# A nanobody against plasmid maintenance system killer

The nanobody covers a patch of helices and loops, mixing glutamates with hydrophobic side chains, on the plasmid maintenance system killer protein of Alphaproteobacteria.

Target: MEIESITDKALRRFFETGNAKGLVGDVNRLRKMLAFIAAAGSLDELSVPPNYGLHPLTGDRSGIWSMTVTRNWRLTVSINDEGALTDLNLEDYHGA

Starting nanobody: QVQLVETGGGLVQPGGSLRLSCAASGFNFSVFRFGWARQVPGKGLEWVSYIRTRGSSGYQSSVKGRFTISRDNAKSTVYLQMNSLKPEDTAVYYCARYSINKTDLYSVGSFDYWGQGTQVTVSS

Computed backbone of the complex, before any changes:
Amino acid sequence: MEIESITDKALRRFFETGNAKGLVGDVNRLRKMLAFIAAAGSLDELSVPPNYGLHPLTGDRSGIWSMTVTRNWRLTVSINDEGALTDLNLEDYHGA
Amino acid sequence: QVQLVETGGGLVQPGGSLRLSCAASGFNFSVFRFGWARQVPGKGLEWVSYIRTRGSSGYQSSVKGRFTISRDNAKSTVYLQMNSLKPEDTAVYYCARYSINKTDLYSVGSFDYWGQGTQVTVSS
């Protein structure tokens, strides 16, 4: 799926340049996850790795999908009407 | 480091064809969008074409139907096939990579890395 925008500045720099300075979570896992996300053709393919834990958020965050990077960190993303991924973000997990 | 290297420019007669290549290195090629721009004498820098990660493309109206952008993810290479060339196509052609978070694919302001350029001259 095409990644159109990345909200987290360190994640965006890592995606654009490979520079991991300031990147939280697990850099090697994020590299693999970003490659997998970019190669996937649909949300159904993103749901296949069980350790990603892909699920939709609810309430005020409806329309946002979440994946597990580590115990404390999540990748979140929205999908626009053209099927591209927008506002990819790296969030501190607080428990919902 | 991000690097883009254009090749395939040269001198060609009107009505002729050229294929430009853009070899990319230092980043994950398959997840980026690319485009071509040209520096036309007297007109400045103008956008020519884009290609998205899955191959959908767009063109400036003056080249549509004559130019074809393509990509080969296995070779990390972007191509521009230029057919039915005209003297007004004479320019330095640049391969460029689109920045993430830039939504205007028709703007050269959306490119973050550029190649060195290759000269295309269409003349009798």
């Amino acid at each position: 799926m095409e990644i159109e925008s990345i909200t987290d500045k360190a994640l965006r720099r890592f995606f654009e340049t490979g520079n991991a300075k300031g990147l939280v979570g697990d850099v090697n896992r994020l590299r693999k996850m970003l490659a997998f996300i970019a190669a996937a053709g649909s949300l159904d393919e993103l749901s296949v790795p069980p350790n990603y834990g892909l699920h939709p958020l609810t309430g005020d965050r409806s329309g946002i999908w979440s994946m597990t990077v580590t115990r404390n960190w999540r990748l979140t993303v929205s999908i626009n009407d053209e099927g591209a991924l927008t506002d990819l973000n790296l969030e501190d997990y607080h428990g919902a | 480091q991000v690097q883009l290297v254009e090749t395939g420019g040269g001198l060609v007669q009107p009505g002729g064809s050229l294929r430009l290549s853009c070899a990319a290195s230092g980043f994950n090629f398959s997840v980026f969008r690319f485009g071509w721009a040209r520096q036309v004498p007297g007109k400045g820098l103008e956008w020519v074409s884009y290609i998205r990660t899955r191959g959908s493309s767009g063109y400036q109206s003056s080249v549509k139907g004559r130019f074809t952008i393509s990509r080969d993810n296995a070779k990390s290479t972007v191509y521009l096939q230029m057919n039915s060339l005209k003297p007004e196509d004479t320019a330095v052609y640049y391969c460029a990579r689109y920045s993430i978070n830039k939504t205007d694919l028709y703007s050269v302001g959306s490119f973050d890395y550029w190649g060195q350029g290759t000269q295309v001259t269409v003349s009798s």

All structures and binding effects here are computed rather than measured. Numbering runs sequentially along each chain, without an antibody scheme.

## Round 1: R33N + T53K

Problem. Binder Arg33 (CDR1) packs against target Glu2, which binder Thr53 (CDR2) hydrogen-bonds. How does R33N + T53K stack up against the starting design?

Solution. Far behind in predicted binding, with no reliable pose. Either mutation could be responsible.

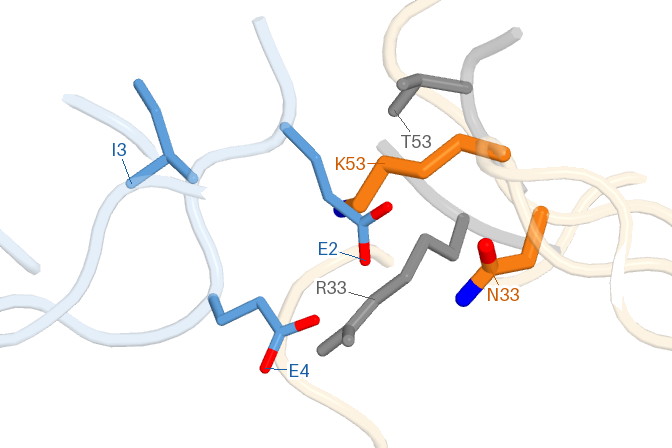
R33N + T53K near target Glu2 and Glu4, with old side chains gray, new ones orange and target residues blue. In every panel, a dashed line is a polar contact in that particular model; the discussion ignores those that don't recur across predictions.

## Round 2: R33N + I100M

Problem. Binder Arg33 touches target Glu2; Ile100 (CDR3) lies against target Ser5, Ile6, Arg12, Phe15 and Glu16. Does binding survive R33N + I100M intact?

Solution. No, predicted binding weakens sharply, and placement is uncertain. R33N is common to both losses but has not been isolated.

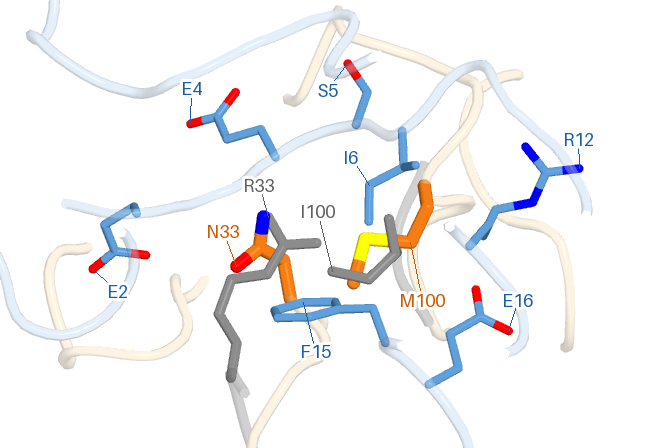
R33N + I100M near target Glu2, Ile6 and Phe15.

## Round 3: S30V

Problem. Binder Ser30 (CDR1) has no lasting target contact. Which binds more strongly, S30V or the current lead?

Solution. The lead, by prediction. The variant has no dependable pose to explain why.

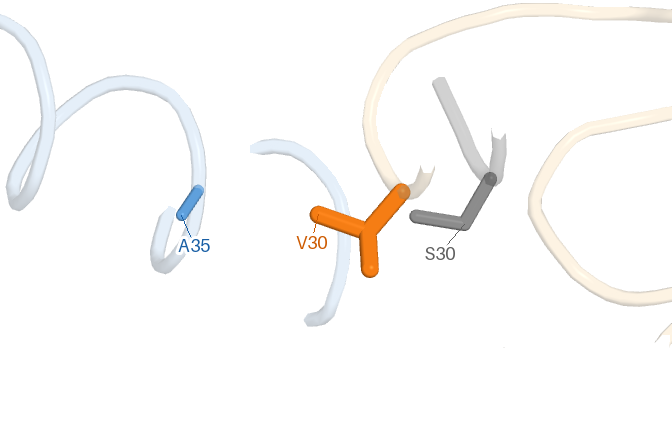
S30V near target Ala35.

## Round 4: T53H

Problem. Binder Thr53 hydrogen-bonds target Glu2 through both backbone and side chain. How does T53H compare with the lead?

Solution. Its computed binding falls far behind, without a settled pose. An imidazole ring may be too bulky here.

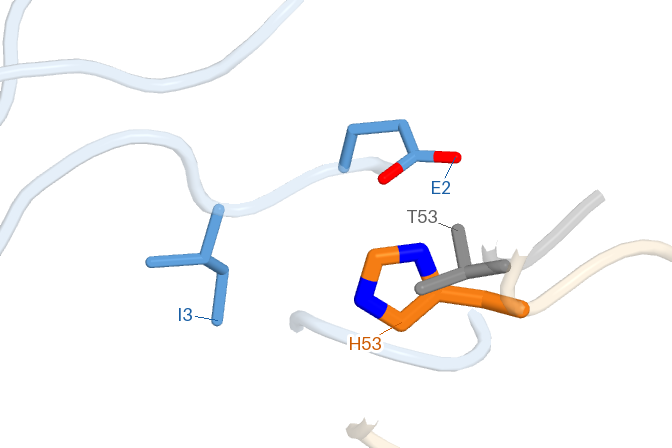
T53H near target Glu2 and Ile3.

## Round 5: R52Y + T53H

Problem. Binder Arg52 (CDR2) forms salt bridges with target Glu2 and Glu4, while Thr53 also holds Glu2. Does binding withstand R52Y + T53H?

Solution. No, it is predicted to drop steeply, and no clear pose emerges. T53H alone is already costly, so tyrosine's share is unknown.

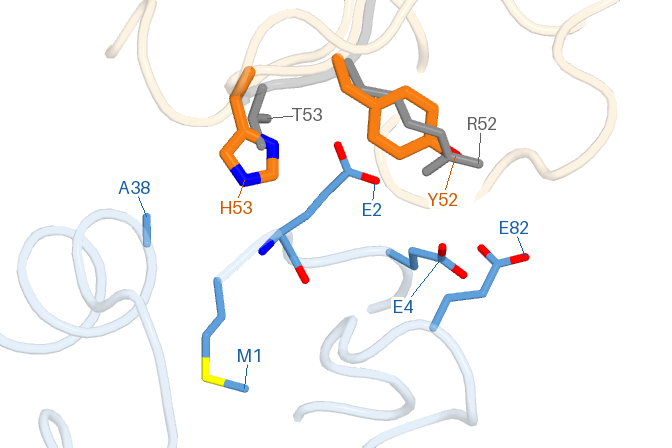
R52Y + T53H laid onto the earlier pose, near target Glu2 and Glu4.

## Round 6: I100R

Problem. Binder Ile100 nestles among target residues including Ile6, Arg12 and Phe15. Rank I100R against the lead: which binds more strongly?

Solution. The lead is predicted to. The variant's placement is unresolved, but a positive charge probably suits neither the hydrophobic neighbors nor target Arg12.

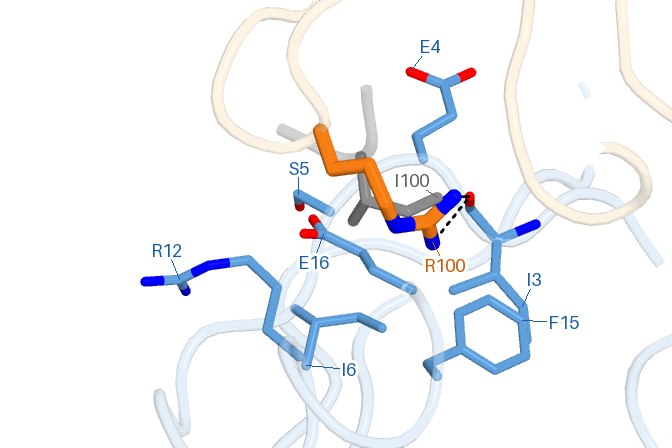
I100R near target Ile6, Arg12 and Phe15.

## Round 7: F32Y + R52Y

Problem. Binder Phe32 (CDR1) rests on target Phe15 and Glu16; Arg52 pairs with target Glu2 and Glu4. How does F32Y + R52Y measure up?

Solution. Far behind the lead in modelled binding, with no trustworthy pose. Losing arginine's charge is a plausible cause, though the hydroxyl added at position 32 may contribute.

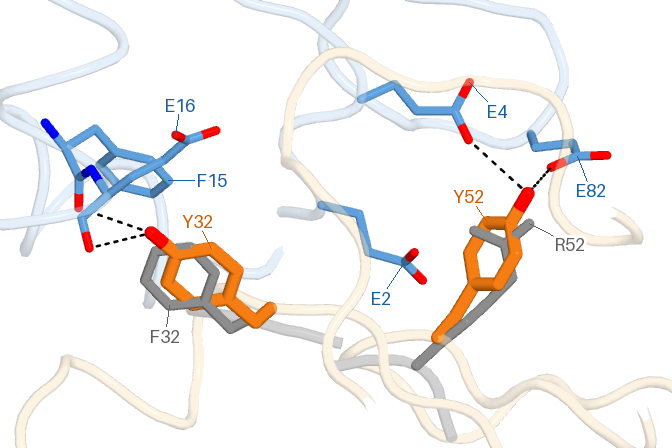
F32Y + R52Y near target Glu2, Glu4 and Phe15.

## Round 8: N101E

Problem. Binder Asn101 (CDR3) touches target Ser5 and hydrogen-bonds the backbones of Glu4 and Ile6. Does binding survive N101E intact?

Solution. Yes, and predicted binding improves, making this the current lead. Glu101 trades those contacts for a salt bridge with target Arg12, a likely source of the gain. Binder Ile100 also gains a backbone hydrogen bond with target Ile6, although CDR1 loses some hydrophobic packing.

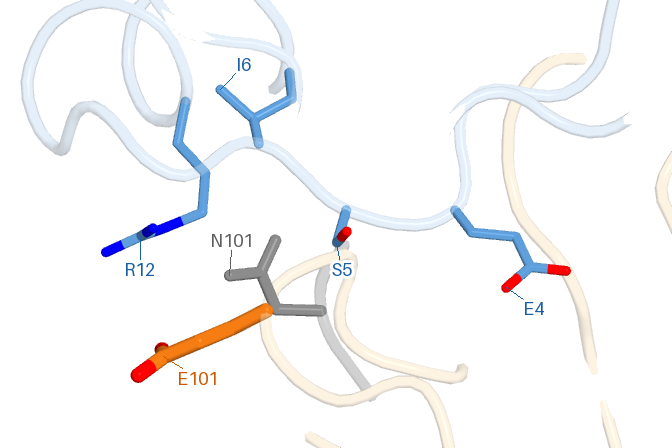
N101E near target Glu4, Ser5, Ile6 and Arg12.

## Round 9: T53V + I100L

Problem. Binder Thr53 hydrogen-bonds target Glu2; Ile100 contacts target Ile6, Arg12, Phe15 and Glu16. Which binds more strongly, T53V + I100L or the lead?

Solution. The variant is predicted to be stronger and becomes the lead. Val53 keeps the backbone bond and packing with target Glu2, so the hydroxyl seems dispensable. Leu100 exchanges contact with target Glu16 for Glu4. Both preserve size, and neither can be credited alone.

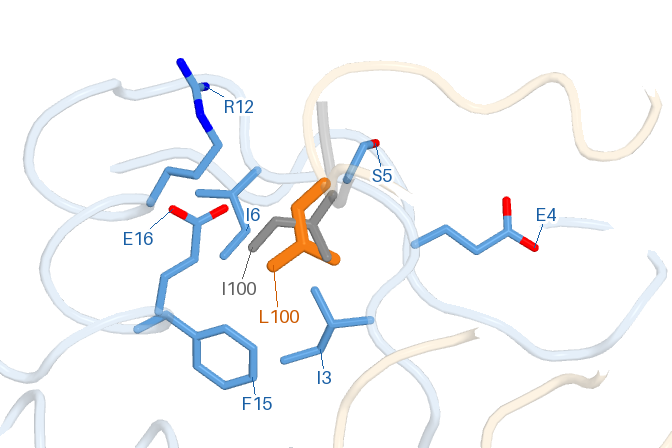
I100L near target Glu4, Ile6, Arg12 and Phe15.

## Round 10: N28L + S30V

Problem. Binder Asn28 and Ser30, both in CDR1, make no persistent target contact. How does N28L + S30V stack up against the lead?

Solution. Ahead in predicted binding, so both mutations are kept. The pose shifts: Leu28 packs against target Phe15 and Leu34 and hydrogen-bonds Phe15 backbone to backbone, while Val30 meets target Ala35. Binder Gly26 and Phe27 now engage target residues 16 to 18, and binder Arg52 releases target Glu4.

Hydrophobic burial against the helices probably helps. Since S30V alone lost in round 3, valine's value apparently depends on Leu28 or the intervening mutations.

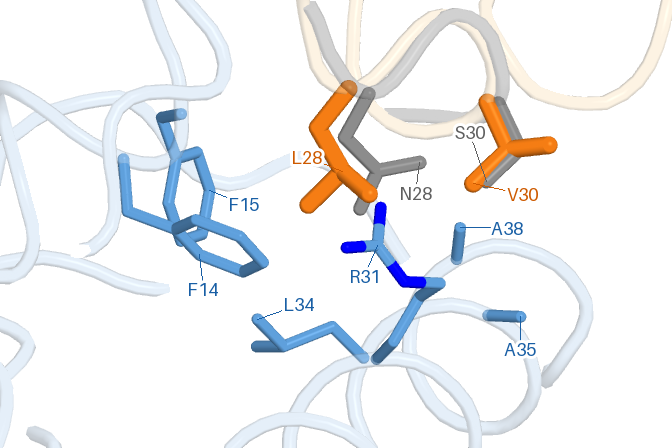
N28L + S30V near target Phe15, Leu34 and Ala35, with the old binder laid onto the new pose.

## Round 11: V31I + D104R

Problem. Binder Val31 (CDR1) touches target Phe15; Asp104 (CDR3) has no regular partner. Does binding hold up under V31I + D104R?

Solution. No, computed binding weakens. Ile31 additionally reaches target Ile3 and Leu34, but binder Phe27 and Leu100 lose packing, and Arg104 stays unengaged. The larger isoleucine may displace other contacts, though the charge reversal could also matter.

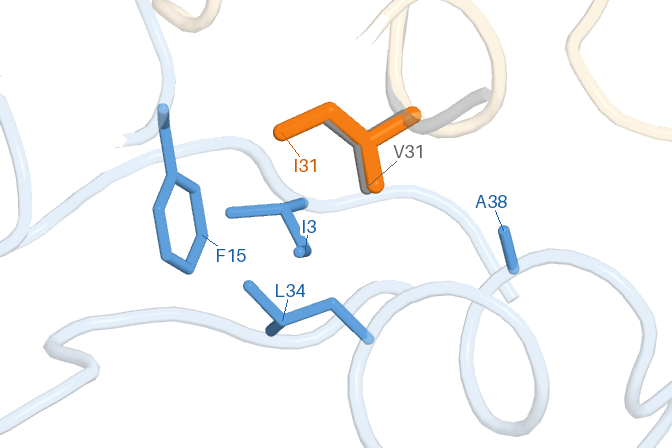
V31I near target Ile3, Phe15 and Leu34.

## Round 12: R52G + D104P

Problem. Binder Arg52 forms a salt bridge with target Glu2; Asp104 makes no stable contact. How does R52G + D104P rank against the lead?

Solution. The lead is predicted to bind far more strongly, and the variant cannot be placed reliably. Glycine cannot form the bridge, and proline may distort CDR3.

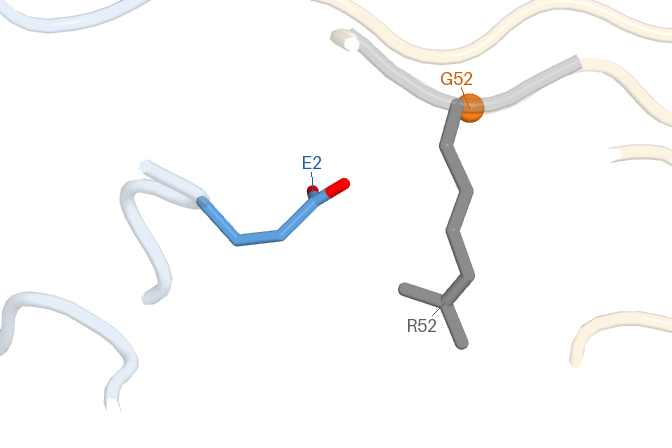
R52G near target Glu2.

## Round 13: R33K

Problem. Binder Arg33 now forms salt bridges with target Glu2 and Glu4. How does R33K compare with the lead?

Solution. Behind it, by prediction. Lys33 bridges only Glu2, and binder Arg97 and Leu100 lose some packing. Charge alone seems insufficient: arginine's broad guanidinium group can probably span two carboxylates better.

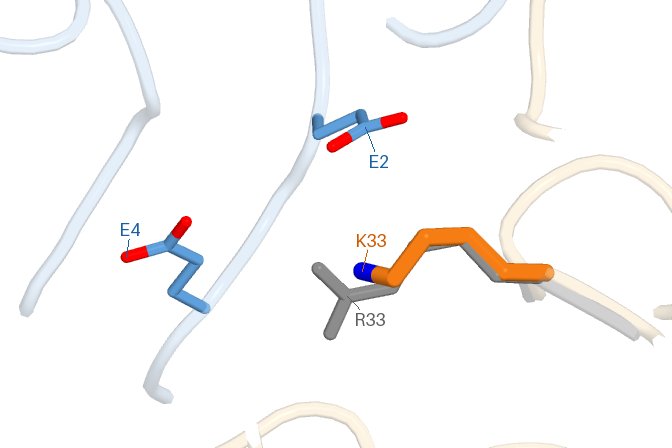
R33K near target Glu2 and Glu4.

## Round 14: R54S + R97A

Problem. Binder Arg54 (CDR2) and Arg97 (CDR3) hydrogen-bond the target backbone at Ala39 and Glu16, respectively. Does binding survive R54S + R97A intact?

Solution. No, modelled binding weakens greatly, leaving no convincing pose. The short replacements presumably cannot reach those backbones, but their effects cannot be separated.

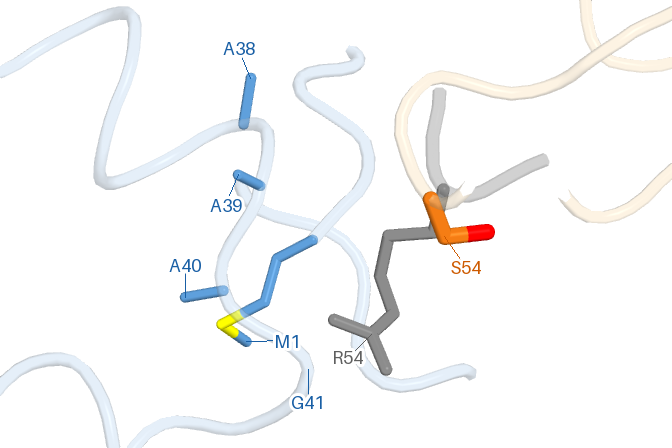
R54S near target Ala39, Ala40 and Gly41.

## Round 15: R33E + R54G

Problem. Binder Arg33 pairs with target Glu2 and Glu4; Arg54 lies along target Ala39 to Gly41. Which binds more strongly, R33E + R54G or the lead?

Solution. The lead, by a wide predicted margin. The nanobody sits differently, with Glu33 bridging to target Arg31 and Gly54 grazing target Gly18. Repulsion from the glutamates and a lost backbone anchor may both drive the move.

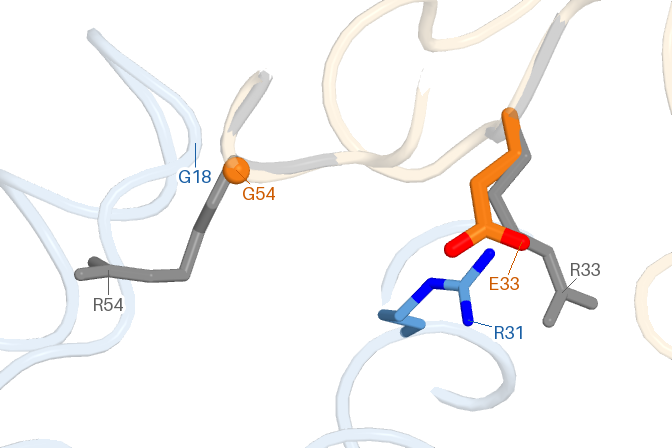
R33E + R54G near target Gly18 and Arg31, with the old binder laid onto the new pose.

## Round 16: V30S + F111L

Problem. Binder Val30 touches target Ala35; Phe111 (CDR3) has no consistent target contact. How does V30S + F111L stack up?

Solution. Far behind the lead in predicted binding. Neither new residue engages, and the pose shifts, undoing binder Gly26 and Phe27's contacts while restoring earlier ones with target Glu4. Val30 may stabilize the lead's pose, though Phe111 could support loop shape.

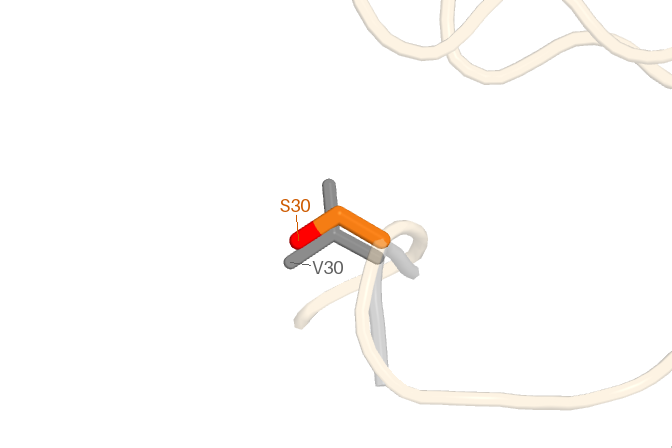
V30S, with the old binder laid onto the new pose and no target residue close enough to draw.

## Round 17: V30L + E101I

Problem. Binder Val30 rests on target Ala35; Glu101 now sits near the like-charged target Glu16. Does binding withstand V30L + E101I?

Solution. No, it is predicted to fall sharply, despite removing a possible repulsion. Leucine may crowd the helix, but without a credible pose the cause stays open.

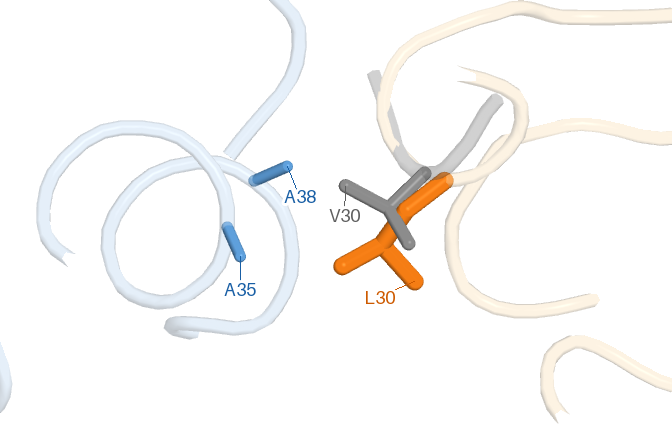
V30L near target Ala35 and Ala38.

## Round 18: F27N + R97K

Problem. Binder Phe27 (CDR1) covers target Glu16 and Thr17; Arg97 hydrogen-bonds that glutamate's backbone. Rank F27N + R97K against the lead.

Solution. The lead is predicted to be much stronger. Lys97 forms a salt bridge with target Glu16, but the pose shifts, Asn27 disengages, and binder Gly26 and Leu28 lose their backbone bonds. The new bridge apparently cannot offset a loosened CDR1.

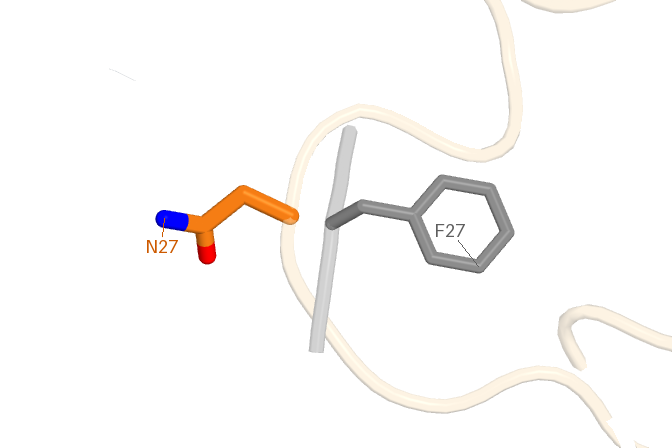
F27N, with the old binder laid onto the new pose and no target residue close enough to draw.

## What this target wants

The best design, from round 10, carries N28L + S30V + T53V + I100L + N101E. It has a confidently modelled interface and is predicted to bind far better than the start.

Final nanobody: QVQLVETGGGLVQPGGSLRLSCAASGFLFVVFRFGWARQVPGKGLEWVSYIRVRGSSGYQSSVKGRFTISRDNAKSTVYLQMNSLKPEDTAVYYCARYSLEKTDLYSVGSFDYWGQGTQVTVSS

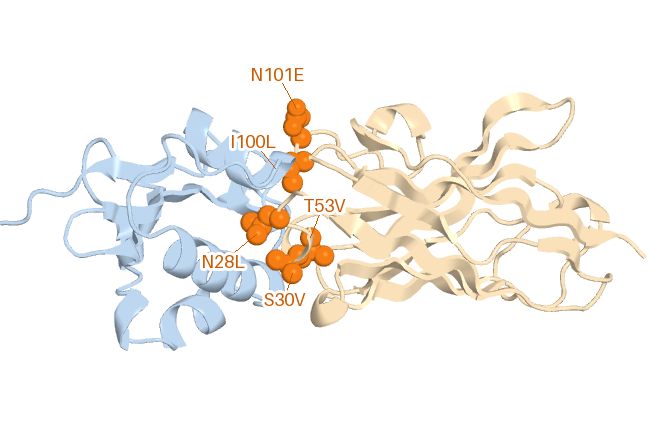
The final complex, with the target pale blue, the binder pale orange and mutated side chains as orange spheres.

The predictions favor arginines at binder positions 33 and 52, facing the target's acidic Glu2 and Glu4 patch, and at 54 and 97, reaching its backbone. They favor a hydrophobic CDR1, with Phe27, Leu28, Val30, Val31 and Phe32 against the target helices around Phe15 and Leu34. Compact valine suits binder position 53, aliphatic leucine suits 100, and glutamate helps at 101, although its salt bridge is absent from the final model.

They disfavor lysine at 33, bulk at 53, arginine at 100, and combinations that strip the interface arginines or make CDR1's hydrophobic contacts polar. Many of these preferences rest on paired mutations, so they are best read in the context of the whole interface.